Substitutions in an antibody Fv designed against SinR

The target was SinR, a bacterial transcriptional regulator of the helix-turn-helix type. The site comprised parts of two helices and the loop residues beside and between them.

Target sequence: MAKVNVKEYREKKNYTLRQLARISGVAKSTISKVENGRCSPSINTLEKIAIGLNVRITDLFESDYK

Starting heavy-chain and light-chain variable domains: VH: QVQLVESGPALVKPTQTLTLTCSFSGFSLSDEDLDVSWIRQPPGKALEWLALIFGDDDKSYSSSLKTRLTISKDTSKSQVVLTMTNMDPVDTATYYCARALFDEDEVVMGLDLWGRGTLVTVSS VL: QPVLTQPPSASGTPGQRVTISCSGSSSKFADYHVSWYQQVPGTAPKLLIYGNDKRASGVPDRFSGSKSATSASLAISGLQSEDEADYYCAAHKNGISLQWVFGGGTKLTVL

All structures and binding effects described here were inferred by computation, not observed in experiments. Residues are numbered sequentially along each chain, without an antibody numbering scheme.

In the starting design, target R18 formed salt bridges with heavy-chain D35 and E106, while target R22 paired with heavy-chain D56 and D58 and lay against heavy-chain F54 and F102. CDR-H3 also covered the target's G25 to A27 loop, and CDR-L3 met the backbone of target R22 and I23. Each variant was made from, and compared with, the best design so far, called the template.

Heavy-chain E104Y, in CDR-H3, scored above the starting design. The glutamate had only grazed target K28, whereas the tyrosine lay against target R18, A21 and R22, hydrogen-bonded to R22 and made a backbone hydrogen bond with K28. This broader contact apparently outweighed losses elsewhere, including the salt bridge from heavy-chain D35. The variant became the template.

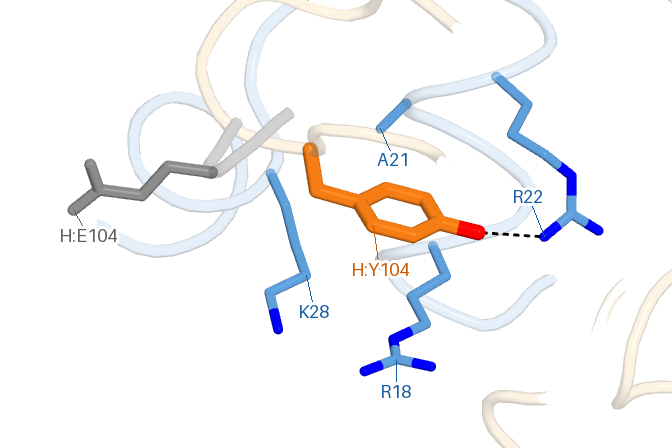
Heavy-chain E104Y near target R18, A21, R22 and K28, with the old binder laid onto the new pose (old side chain gray, new orange, target blue). Here and below, any dashes link polar atoms that lie close in one sampled model; the text follows the consensus of the predictions, so the two can differ.

Combining heavy-chain D58E and Y104F made binding far less likely, by the model. No reliable pose emerged. The substitutions lengthened a CDR-H2 side chain that had engaged target Q19 and R22 and removed the tyrosine hydroxyl, so either could have disturbed the bonding around R22.

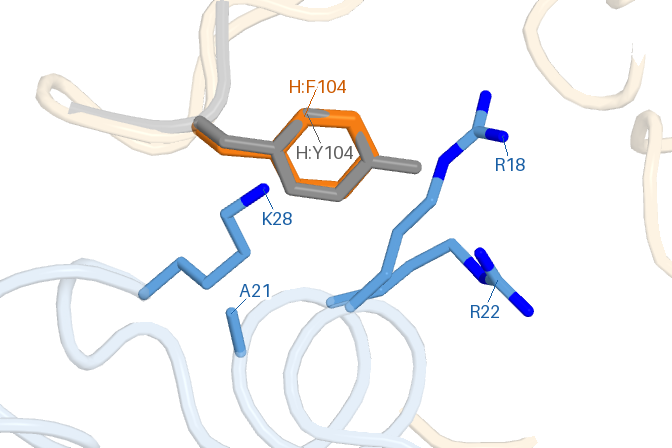
Heavy-chain Y104F with target R18, A21, R22 and K28.

Heavy-chain E32D with the reversion Y104E scored below the template. Position 32, in CDR-H1, lost only a marginal contact with target R18, but position 104 lost all its steady contacts. Removal of the tyrosine was the likelier cause, although the pair did not isolate it.

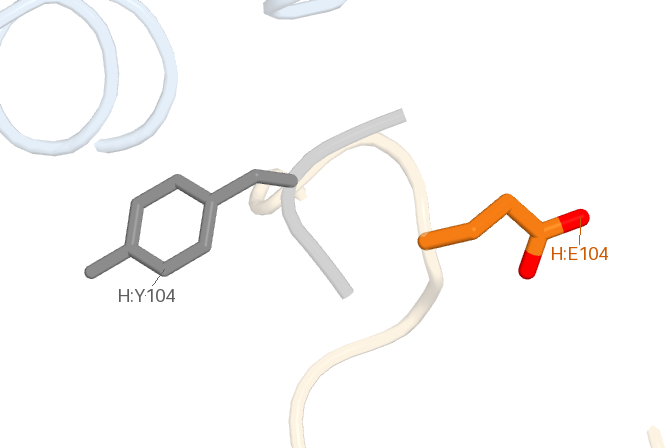
Heavy-chain Y104E, with the old binder laid onto the new pose and no target residue close enough to draw.

The variant carrying heavy-chain F54R and V107Y scored far below the template and could not be placed reliably. An arginine at 54 would put positive charge where the phenylalanine had met target R22, and a tyrosine at 107 might crowd the target's G25 to A27 loop. Either could account for the result.

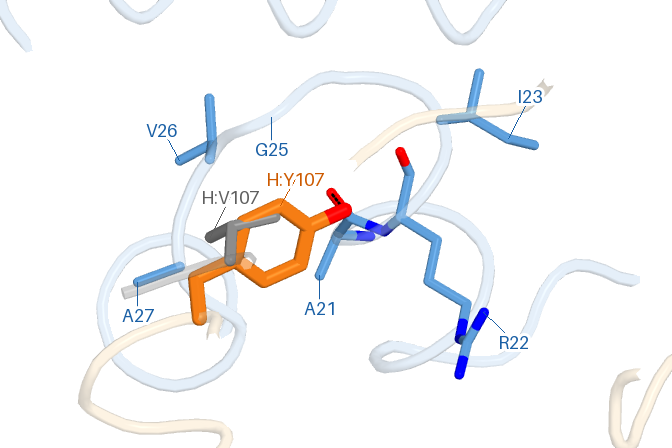
Heavy-chain V107Y with target A21, R22, I23 and G25 to A27.

With light-chain K54N, in CDR-L2, the model rated binding less likely. Neither residue touched the target steadily, so the contacts offered no explanation.

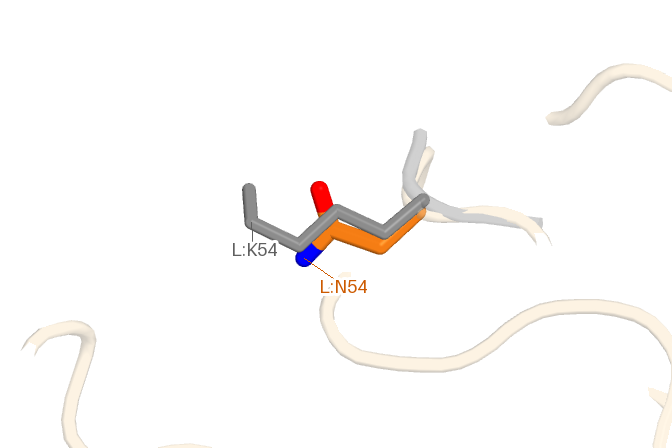
Light-chain K54N, with no target residue close enough to draw.

Light-chain G95R, in CDR-L3, scored far below the template. The glycine had made a backbone hydrogen bond with target R22, and the variant had no dependable pose. Glycine allows close approach and unusual backbone angles, which a bulky, positive residue beside a target arginine probably could not reproduce.

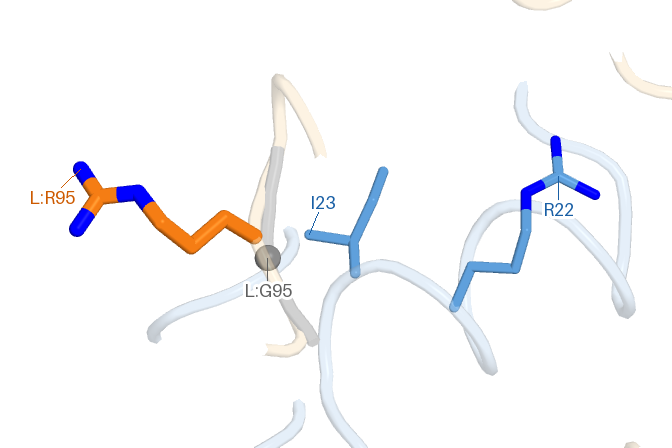
Light-chain G95R with target R22 and I23.

Heavy-chain D33N, in CDR-H1, scored about level with the template and was not kept. A salt bridge to target R18 became a hydrogen bond, suggesting that a neutral polar partner sufficed here.

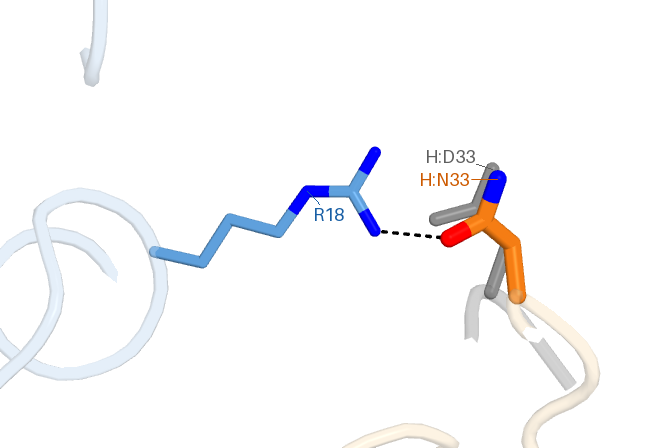
Heavy-chain D33N with target R18.

Together, heavy-chain F102H and light-chain N94Q left the design far less likely to bind, by the model. The phenylalanine had rested on target R22 and the asparagine on target G25. A smaller, more polar ring or a longer amide may have spoiled that fit, but no trustworthy pose was available to show it.

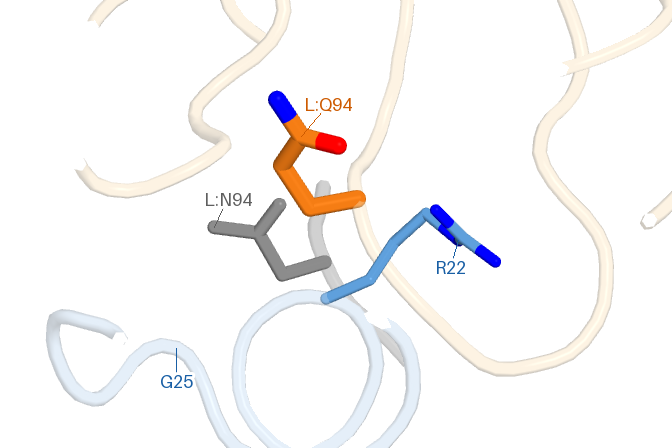
Light-chain N94Q with target R22 and G25.

Heavy-chain V107L, in CDR-H3, scored above the template and was carried forward. The valine had covered target G25, V26 and A27; the leucine kept the first two and reached A21 in place of A27. Its extra length seemed to suit the junction of helix and loop. Heavy-chain D56 and D105 also gained hydrogen bonds to target T16 and S29, respectively, while heavy-chain D58 lost one to target Q19.

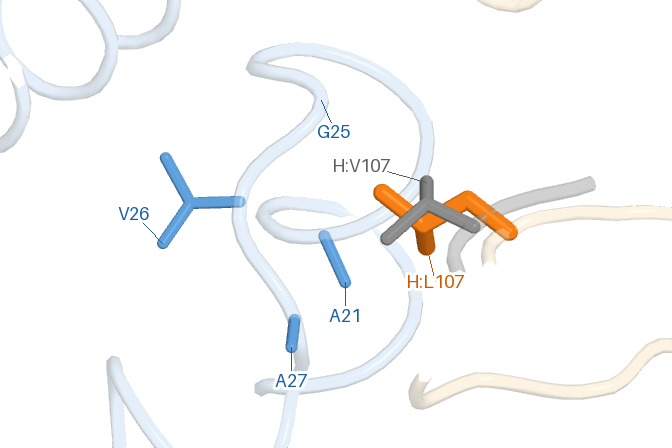
Heavy-chain V107L with target A21, G25, V26 and A27.

Pairing heavy-chain D56E with light-chain K28S gave a score far below the new template's, and no reliable pose. The aspartate, in CDR-H2, had bonded to target T16 and R22, while the lysine, in CDR-L1, had no steady target contact. Their effects could not be separated.

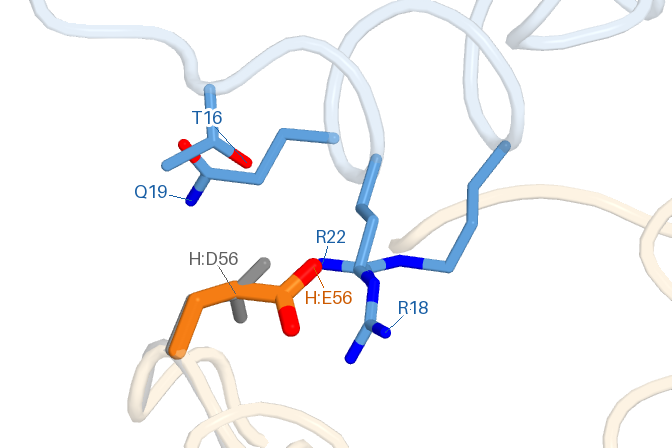
Heavy-chain D56E, laid onto the earlier design's pose, with target T16, R18, Q19 and R22.

Heavy-chain L107I made binding less likely, by the model. The isoleucine still met target A21, G25 and V26 and added A27, so lost contacts did not explain the decline. Branching next to the backbone may have fitted this surface less well.

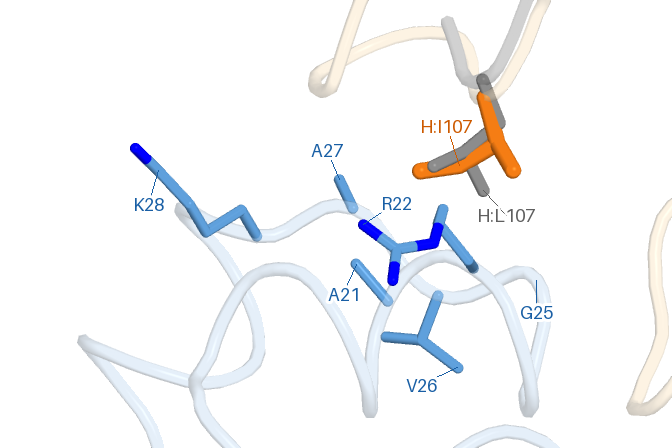
Heavy-chain L107I with target A21, R22 and G25 to K28.

Heavy-chain L34V with D56E scored above the template, and both substitutions were kept. Position 34, in CDR-H1, had no steady target contact before or after. The longer acid at 56 retained the bonds to target T16 and R22, added a salt bridge to R18 and lay along T16, R18 and Q19. Bridging both arginines was a plausible benefit, though an indirect contribution from V34 could not be excluded. The earlier setback with D56E therefore seemed to depend on light-chain K28S or on the absence of V34.

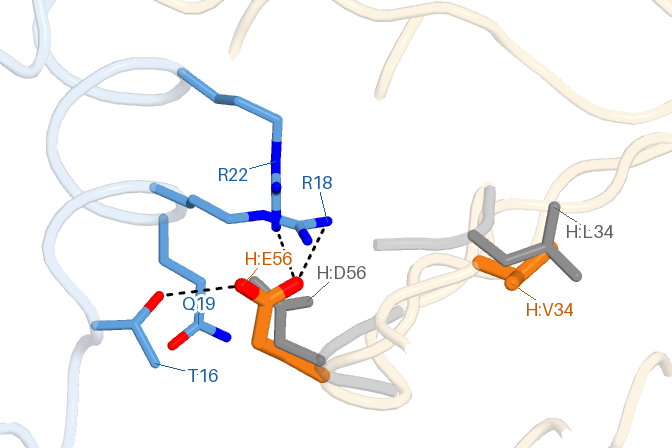
Heavy-chain D56E and L34V with target T16, R18, Q19 and R22.

Against this template, heavy-chain S60T, in CDR-H2, scored lower. It added a methyl group at a position with no steady target contact in either form, and the cause remained unclear.

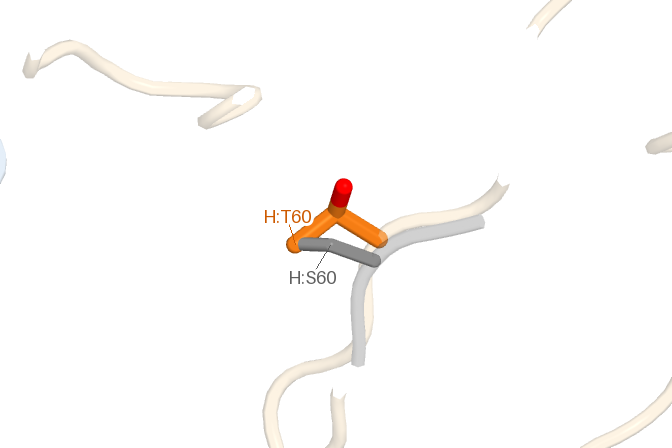
Heavy-chain S60T, with no target residue near enough to show.

Light-chain D31E, in CDR-L1, left the predicted likelihood of binding essentially unchanged and was not adopted. The charge was conserved, and neither acid engaged the target consistently.

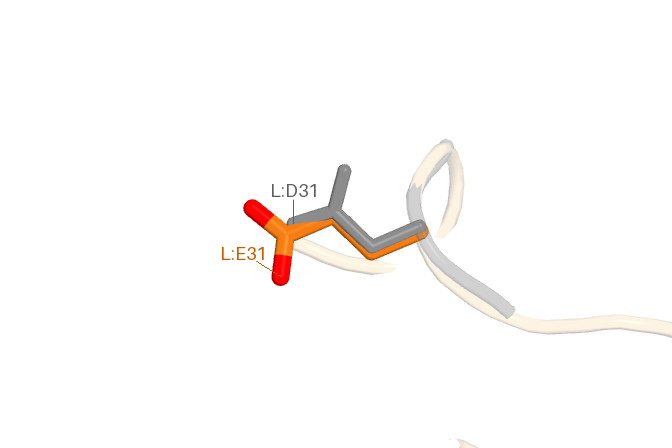
Light-chain D31E, with no target residue near enough to show.

Heavy-chain F102N with light-chain G95R scored far below the template. Target R22 lost both the aromatic contact from 102 and the backbone hydrogen bond from 95, and the new arginine only brushed target R22 and I23. Because G95R alone had been very damaging, the cost of F102N was uncertain.

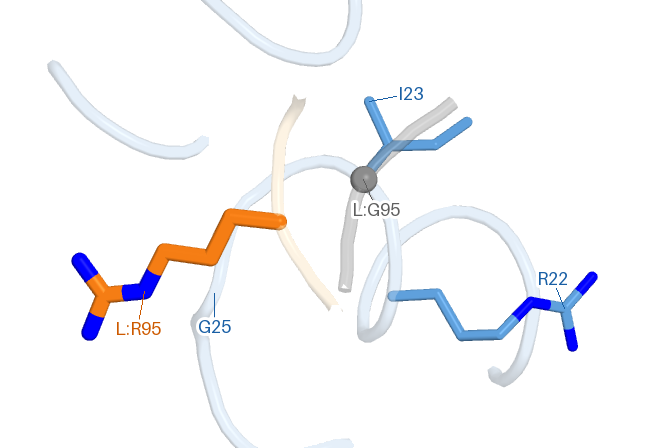
Light-chain G95R with target R22, I23 and G25.

On its own, the heavy-chain reversion Y104E was less likely to bind, by the model. The glutamate formed salt bridges with target R18 and K28 and kept the backbone bond to K28, but gave up the tyrosine's contacts with R22. Heavy-chain E56 also lost its salt bridge to that arginine. Holding R22 appeared to matter more than adding charge pairs.

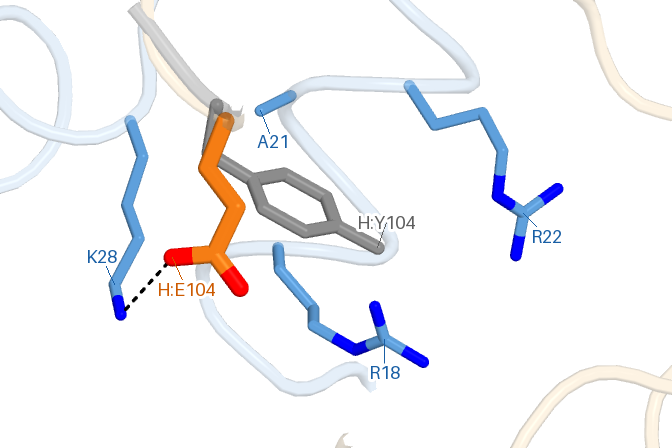
Heavy-chain Y104E with target R18, A21, R22 and K28.

Light-chain N94L, in CDR-L3, scored on a par with the template, which was retained. The leucine rested against target R22, which the asparagine had by now only skimmed, but the added contact brought no evident benefit.

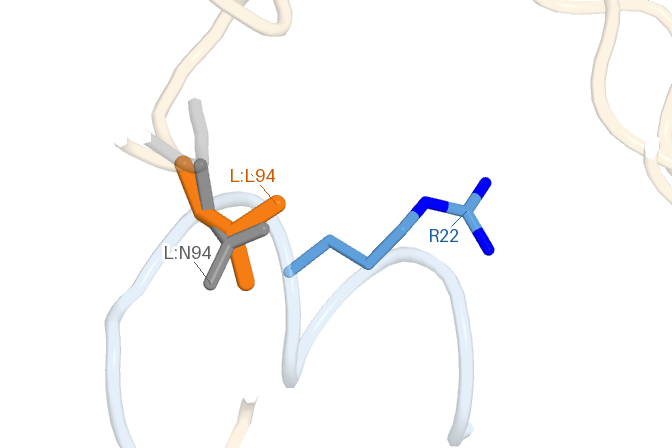
Light-chain N94L with target R22.

The heavy-chain reversion L107V scored far below the template. The shorter valine touched target G25 but no longer A21 or V26, and heavy-chain Y104 lost its hydrogen bond and packing with target R22. This suggested that leucine both covered the target loop and helped to seat the tyrosine.

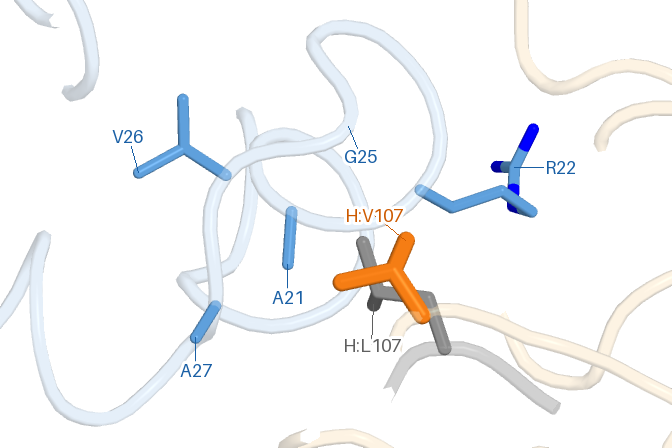
Heavy-chain L107V with target A21, R22, G25, V26 and A27.

The best design carried heavy-chain L34V, D56E, E104Y and V107L. It scored far above the starting design, and its interface was predicted with confidence.

Final sequences: VH: QVQLVESGPALVKPTQTLTLTCSFSGFSLSDEDVDVSWIRQPPGKALEWLALIFGEDDKSYSSSLKTRLTISKDTSKSQVVLTMTNMDPVDTATYYCARALFDYDELVMGLDLWGRGTLVTVSS VL: QPVLTQPPSASGTPGQRVTISCSGSSSKFADYHVSWYQQVPGTAPKLLIYGNDKRASGVPDRFSGSKSATSASLAISGLQSEDEADYYCAAHKNGISLQWVFGGGTKLTVL

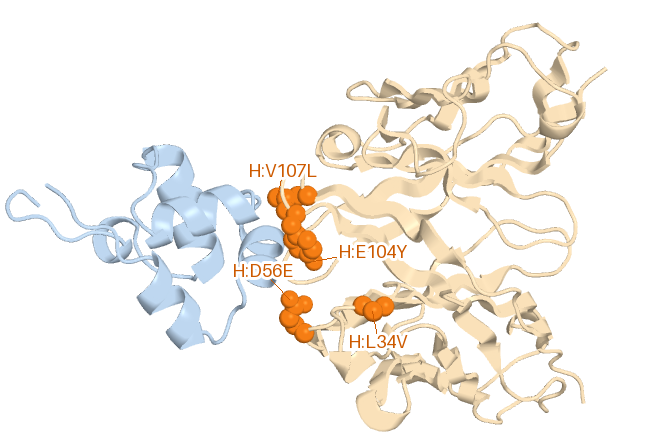
The final complex, with the target pale blue, the binder pale orange and side chains that differ from the start as orange spheres.

Overall, the predictions favored a binder that surrounded target R18 and R22 with acidic and aromatic side chains and covered target A21, G25 and V26 with an aliphatic one. The clearest preferences were tyrosine over glutamate at heavy-chain 104, leucine over valine or isoleucine at heavy-chain 107, and glycine over arginine at light-chain 95. Heavy-chain E56, spanning both arginines, was favored in the company of V34. Heavy-chain D35, F54, D58, F102 and D105 supplied further contacts but were never tested singly, while heavy-chain 33 tolerated asparagine and light-chain 94 tolerated leucine. The predictions argued against placing arginine near target R22, giving up contacts with R22 for salt bridges elsewhere, and assuming that positions outside the interface, such as heavy-chain 60 and light-chain 54, could be changed freely.